# Substitutions in a minibinder against a Zooshikella protein

The target is the thioesterase putative domain-containing protein from Zooshikella.

Target sequence: MKLAIAQELDAYLHSNIPLIAAMQIEVCYFDGKCLRLSAPLAVNVNDKHTAFGGSIATLATITGWAMATLLAKQASGPNQVVIAESKLRYLKPITDDFFAECLRPEDSDLDEFCHDLNVKSTAKLILPVQVKQDNKLTAEFTGTYVASVKTPPANGA

Starting binder sequence: DDEEEFRLFNKAKRALRALKARGASEEEFLKAMKEFAEEAKKSGKIDLEEFKSALKSFYEYITR

Predicted structure:
Amino acid sequence: MKLAIAQELDAYLHSNIPLIAAMQIEVCYFDGKCLRLSAPLAVNVNDKHTAFGGSIATLATITGWAMATLLAKQASGPNQVVIAESKLRYLKPITDDFFAECLRPEDSDLDEFCHDLNVKSTAKLILPVQVKQDNKLTAEFTGTYVASVKTPPANGA
Amino acid sequence: DDEEEFRLFNKAKRALRALKARGASEEEFLKAMKEFAEEAKKSGKIDLEEFKSALKSFYEYITR
């Protein structure tokens, strides 16, 4: 079950977002609570031999986006998710392959998200994402994601 | 065990990507996939049919 979900997400990303392949991003872990995407240093280096800040931001953004998308699909089926805003703090240089982790939100936040999505056809979710190298925190990210149901409300909205 | 299943699957993905990079034959791919499926079976903690299906899907993607 969880491997199938992760592989479907990985295939979706690689099929629909060309940058995923260029950065060599992989969905490498999902246990129902923690979602982890990885990127290698080699294709994501800057001129200082560390990870490019843009790649770090992209990996974090996509990881939160992926979590929001999984949750929106579970709540109301076909959906669209976009990021509305984000904040990223770079804490340490990244000198090897790295990954981003996003945790499933608390039940109360998730219940509100699902309610709004089912009732209002749109919902907002704020997701922290941690970027790590060797299981050590290297950057902190927070994304505000907006999910919407692909089928508009009956009044043609 | 989710950690072990993903560890083995990620290892399999890297092996198949390496085979792709060196122009390996279909026979070499299928042999590698069979070996990883056997490793998954021996673990006793991995859903073998899900593992095999996911690995086949990945193989089809990287060789398309």
């Amino acid at each position: 079950m969880k491997l199938a979900i992760a592989q479907e997400l990985d295939a979706y990303l690689h099929s629909n977002i060309p940058l995923i392949a260029a950065m060599q991003i992989e969905v490498c872990y999902f246990d129902g609570k923690c979602l982890r995407l990885s990127a290698p240093l080699a294709v994501n280096v800057n001129d200082k031999h560390t990870a490019f800040g843009g790649s770090i931001a992209t990996l974090a953004t996509i990881t939160g986006w992926a979590m929001a998308t999984l949750l929106a699909k579970q709540a109301s089926g076909p959906n669209q998710v976009v990021i509305a805003e984000s904040k990223l703090r770079y804490l340490k240089p990244i000198t090897d392959d790295f990954f981003a982790e996003c945790l499933r939100p608390e039940d109360s936040d998730l219940d509100e998200f699902c309610h709004d999505l089912n009732v209002k056809s749109t919902a907002k979710l704020i997701l922290p994402v941690q970027v790590k190298q060797d299981n050590k925190l290297t950057a902190e990210f927070t994304g505000t994601y907006v999910a919407s149901v692909k089928t508009p409300p009956a009044n043609g909205a | 065990d989710d950690e072990e299943e993903f560890r083995l699957f990620n290892k399999a993905k890297r092996a198949l990507r390496a085979l792709k990079a060196r122009g390996a034959s279909e026979e070499e791919f299928l042999k590698a996939m069979k070996e990883f499926a056997e490793e998954a079976k021996k673990s006793g903690k991995i859903d073998l049919e899900e593992f095999k299906s996911a690995l086949k899907s990945f193989y089809e993607y990287i060789t398309r």

All structures and binding effects described here are computed predictions, not experimental measurements.

## Mutant 1: K13R/F58Y

K13R/F58Y is predicted to leave the starting binder better able to bind. In the binder's first helix, K13 forms salt bridges with target D10 and E26. Arginine keeps the first bridge, rests against target E26, and adds hydrogen bonds to target Q7 and the V27 backbone, plausibly because its guanidinium group offers donors in several directions. In the third helix, Y58 meets target Q7 more fully than F58 does. Either substitution may contribute, and the pair becomes the template, the design on which subsequent mutants are built.

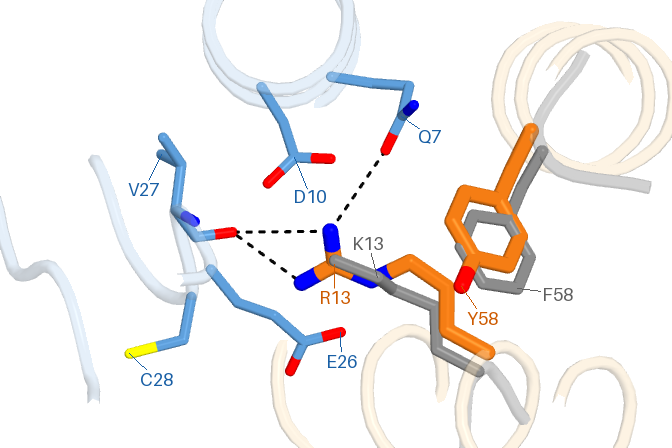
K13R/F58Y, with old side chains in gray, new ones in orange, and target Q7, D10, E26, V27 and C28 in blue. Only one of the repeated predictions is pictured each time, with dashes for its possible hydrogen bonds; a bond that most other predictions lack is treated as absent in the text.

## Mutant 2: R13I/R17M

R13I/R17M merits a look because it severely impairs predicted binding relative to the template. Both new side chains are nonpolar and cannot replace the salt bridges from binder R13 and R17 to target D10 and E26. No reliable bound structure emerges, so this explanation is an inference. The template stands.

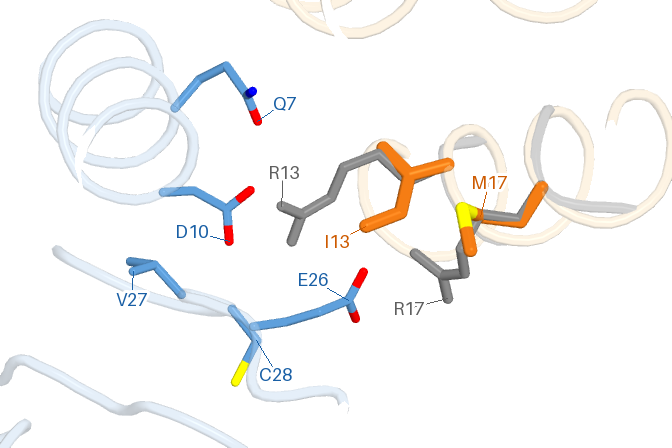
R13I/R17M overlaid on the template's pose, near target Q7, D10 and E26.

## Mutant 3: F6L/R13Y

The F6L/R13Y change seems to hurt predicted binding greatly. In the template, binder F6 nestles between target helix residues L3 and A6 and strand residues C28, Y29 and F30. The mutant gives up both this ring and the charge at position 13, and it cannot be placed with confidence. The two effects are inseparable here, and neither substitution is kept.

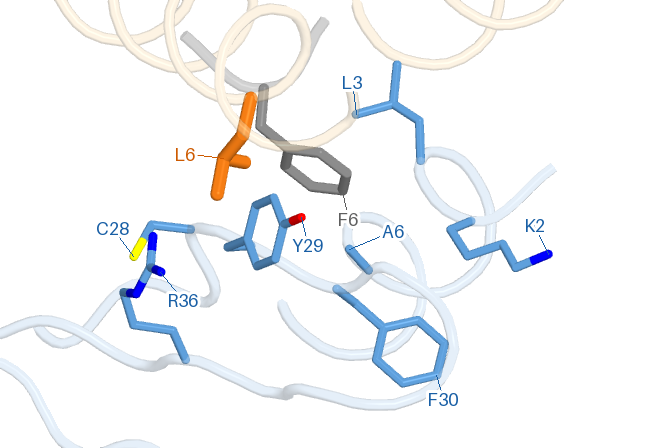
F6L overlaid on the template's pose, among target L3, A6, C28, Y29 and F30.

## Mutant 4: R13Q

In the calculations, R13Q appears to compromise binding severely. Glutamine lies against target D10 but loses the salt bridge and the hydrogen bonds to target Q7 and V27. Binder R14 gains a bridge to target E26, apparently too little compensation. This single substitution isolates the value of R13, which stays.

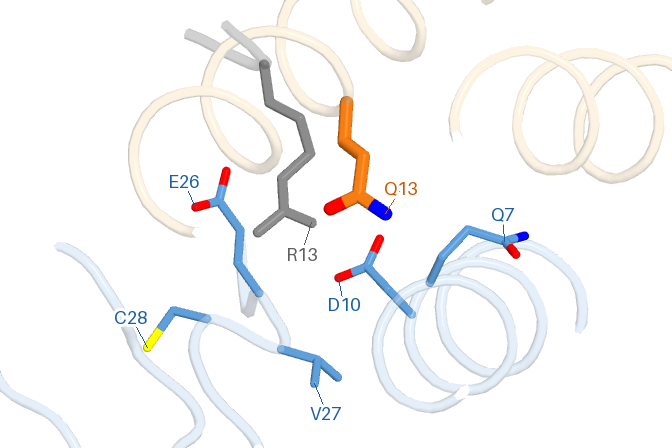
R13Q beside target Q7, D10, E26 and V27.

## Mutant 5: Y61H

With Y61H, predicted affinity goes up. Both the old and new rings, near the end of the binder's third helix, lie against target H14, so the contacts do not explain the gain. H61 joins the template.

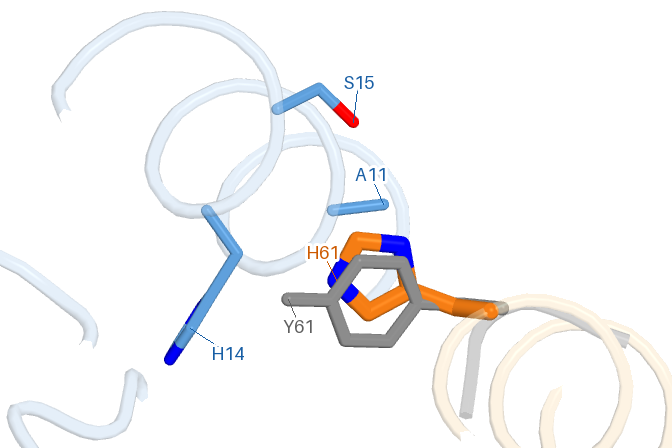
Y61H beside target A11, H14 and S15.

## Mutant 6: F6Y/F51I

F6Y/F51I is expected to leave the binder far less able to bind. Y6 keeps the ring's contacts and adds hydrogen bonds to the backbone of target K2 and F30, while I51 still touches target L3. Elsewhere, binder R13 loses a bridge to target E26 seen in the current template. Burying a hydroxyl may cost more than its bonds repay, but position 51 could also be responsible. Both substitutions are dropped.

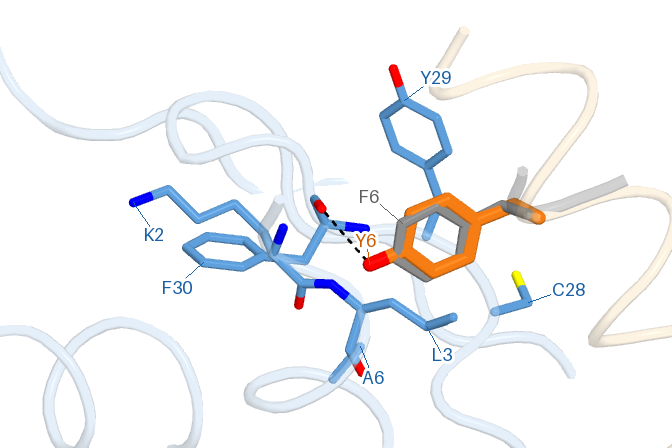
F6Y among target K2, L3, A6, C28, Y29 and F30.

## Mutant 7: F6L

F6L is instructive because, by itself, it sharply impairs predicted binding. No dependable bound arrangement is found. Leucine is hydrophobic too, so the site between the target's helix and strand probably calls for the size and flat shape of a phenyl ring. The template keeps F6.

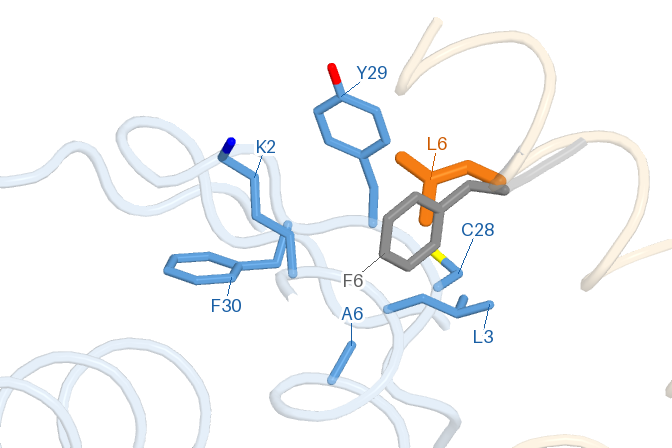
F6L superimposed on the template's pose, with target L3, A6, C28, Y29 and F30.

## Mutant 8: R13S

The R13S change seems to hurt modelled binding. Serine scarcely reaches target D10 and makes none of arginine's salt bridges or hydrogen bonds. Binder R14 and R17 gain bridges to target E26 and D10, respectively, which may soften the loss. The template is unchanged.

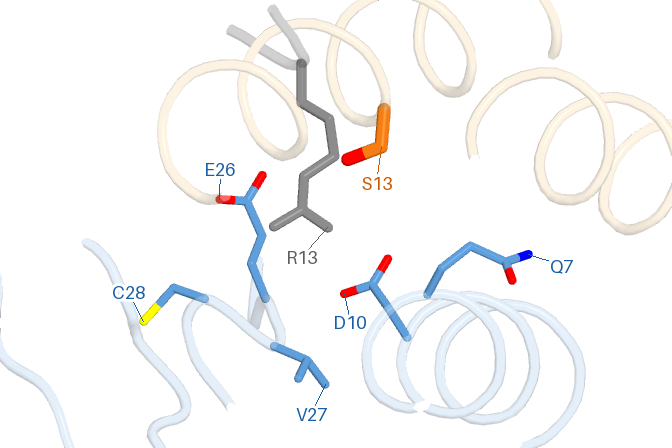
R13S beside target Q7, D10, E26 and V27.

## Mutant 9: R17K/E50A

By prediction, R17K/E50A appears roughly neutral. K17 loses the bridge to target E26, and A50, in the third helix, loses hydrogen bonds to the backbone of target M1, L3 and A4. The contacts do not show why these losses cost so little. The pair is not carried forward.

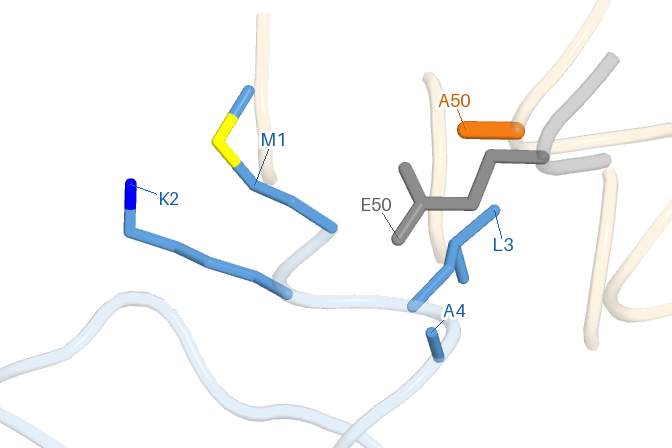
E50A beside target M1, K2, L3 and A4.

## Mutant 10: R13W/S57Q

With R13W/S57Q, predicted affinity goes down. Tryptophan spreads over target L3, A6, Q7 and D10, and binder Q57 gains a hydrogen bond to target Q7. These additions apparently cannot replace arginine's polar network, and the template stays as it is.

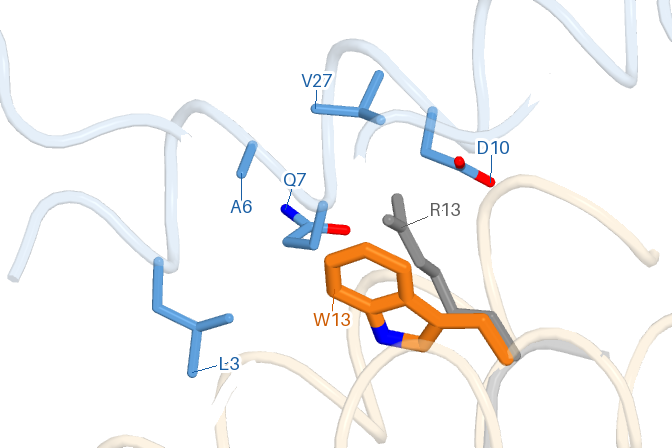
R13W with the old binder overlaid on the new pose, near target L3, A6, Q7 and D10.

## Mutant 11: Y58L/I62L

Y58L/I62L is predicted to leave the binder better able to bind. L58 contacts target Q7 as tyrosine does, and position 62 has no steady target contact in either form. Binder R14 takes over the bridge to target E26 from R13. Leucine's high helix propensity might steady the third helix, though the contacts give no clear cause. Both substitutions enter the template.

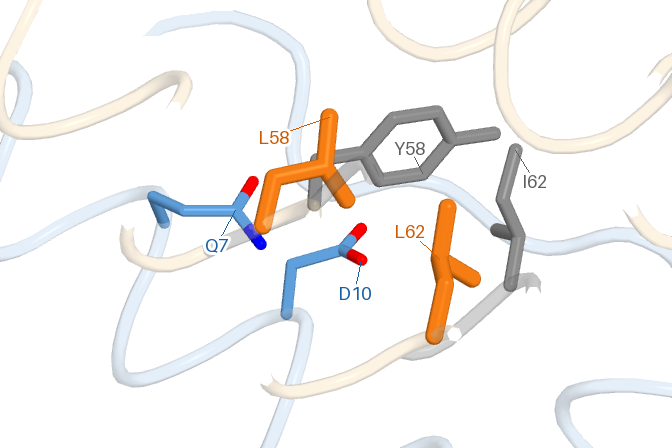
Y58L/I62L with target Q7 and D10.

## Mutant 12: F6W/R13K

F6W/R13K deserves attention because it greatly impairs computed binding. W6 keeps the same target neighbors and adds target K2, but may be too bulky to sit comfortably. K13 retains the bridge to target D10 and the bond to the V27 backbone, yet loses the bond to target Q7. Either could do the damage, and neither is kept.

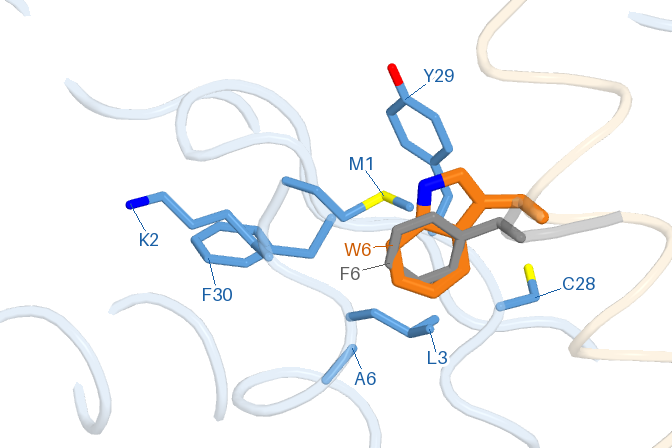
F6W among target K2, L3, A6, C28, Y29 and F30.

## Mutant 13: F9V/R13N

The F9V/R13N change seems to hurt predicted binding. In the first helix, F9 covers target L3 and Q7, whereas valine reaches only L3. N13 still bonds to target Q7 but loses target D10 and V27. Shorter reach and lost charge are likely causes. The template stands.

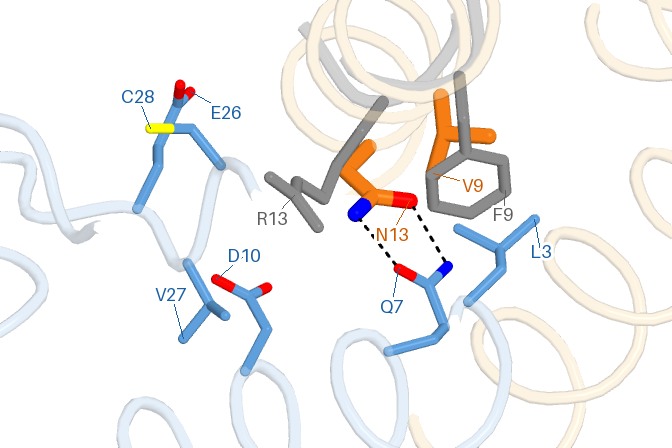
F9V/R13N near target L3, Q7, D10, E26 and V27.

## Mutant 14: E50D/S57V

In the model, E50D/S57V appears to boost binding. E50 bonds to the backbone of target M1, K2 and L3, and D50 extends this to A4. A short carboxylate suits the exposed amides at the start of a helix. Binder V57 also rests on target Q7 and E8, where serine makes no lasting contact. The two enter the template together, their separate contributions unknown.

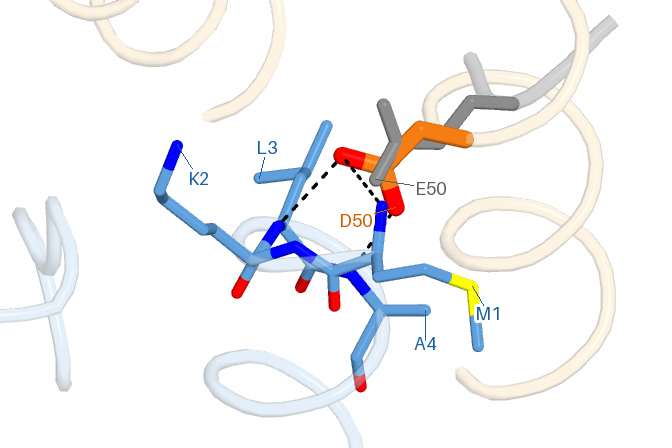
E50D beside target M1, K2, L3 and A4.

## Mutant 15: R17K/F51L

With R17K/F51L, predicted affinity stays about level. K17 keeps the template's bridge to target D10 but loses target E26 and H14, and L51 only grazes target L3, against which F51 packs. Both positions seem fairly tolerant, but the template is retained.

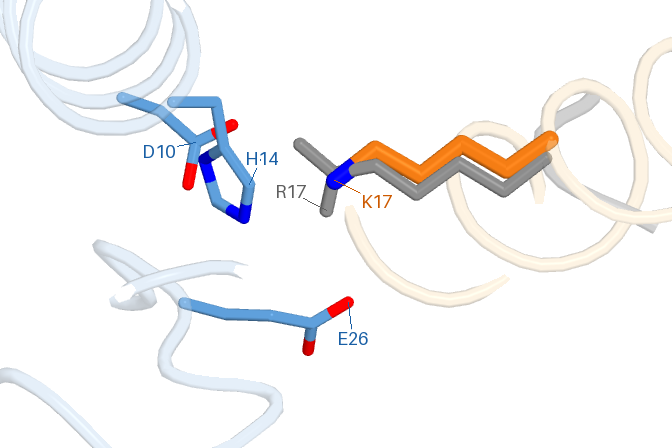
R17K near target D10, H14 and E26.

## Mutant 16: E5A/S53L

E5A/S53L is expected to leave the binder better able to bind. In the first helix, A5 gives up most of the contact with target L3. In the third, L53 covers target A4, which serine hardly reaches. The added nonpolar contact may help, as may the helix preference of both new residues. The pair joins the template.

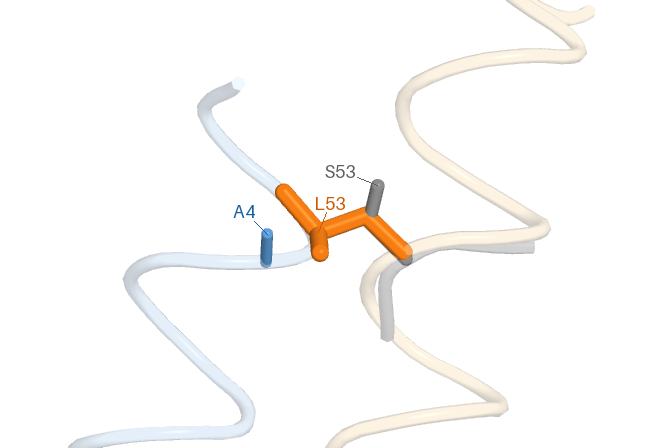
S53L beside target A4.

## Mutant 17: R13E/D47E

R13E/D47E is worth examining because it severely impairs predicted binding. E13 puts negative charge near target D10 and E26, and binder R17 also loses its bridge to E26. Binder loop residue 47 only brushes target M1 in either form, so charge reversal is the likelier cause. Neither substitution is kept.

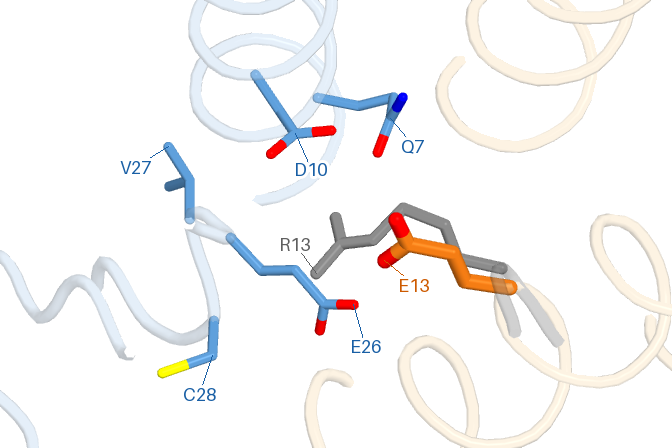
R13E beside target Q7, D10, E26 and V27.

## The final design

Mutant 16 is the best overall, with a confidently modelled interface and far better predicted binding than the start. It carries E5A/K13R/E50D/S53L/S57V/F58L/Y61H/I62L.

Final sequence: DDEEAFRLFNKARRALRALKARGASEEEFLKAMKEFAEEAKKSGKIDLEDFKLALKVLYEHLTR

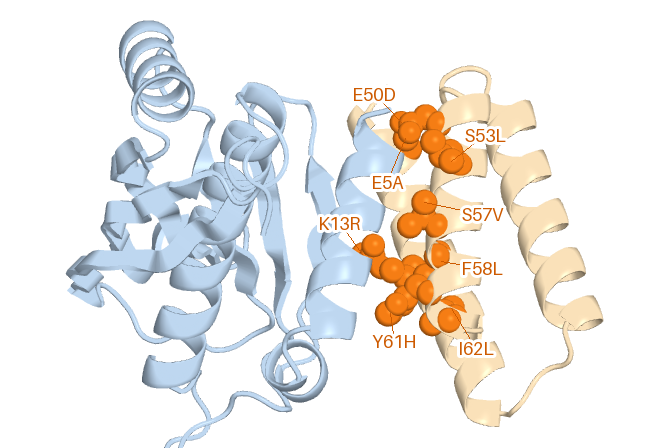
The final complex, with the target in pale blue, the binder in pale orange, and side chains that differ from the start as orange spheres.

## What the target wants from a binder

The predictions favor two anchors on the binder's first helix. Phenylalanine at position 6 fits among target L3, A6 and C28 to F30. Arginine at position 13 links target Q7 and D10 on the helix to E26 and V27 on the strand. Binder F9 and N10 add contacts between the anchors, while R14 and R17 supply further positive charge beside the acidic patch.

On the third helix, the predictions favor histidine at 61, aspartate at 50 against the target's first backbone amides, and aliphatic side chains at 53, 57 and 58 along target A4, Q7 and E8. Of these, only H61 is tested alone.

The predictions argue against leucine at position 6 and, on evidence from paired substitutions, against tyrosine or tryptophan there. They also disfavor every mutant that replaces R13, whether with a neutral residue, an acidic one or, alongside F6W, even lysine.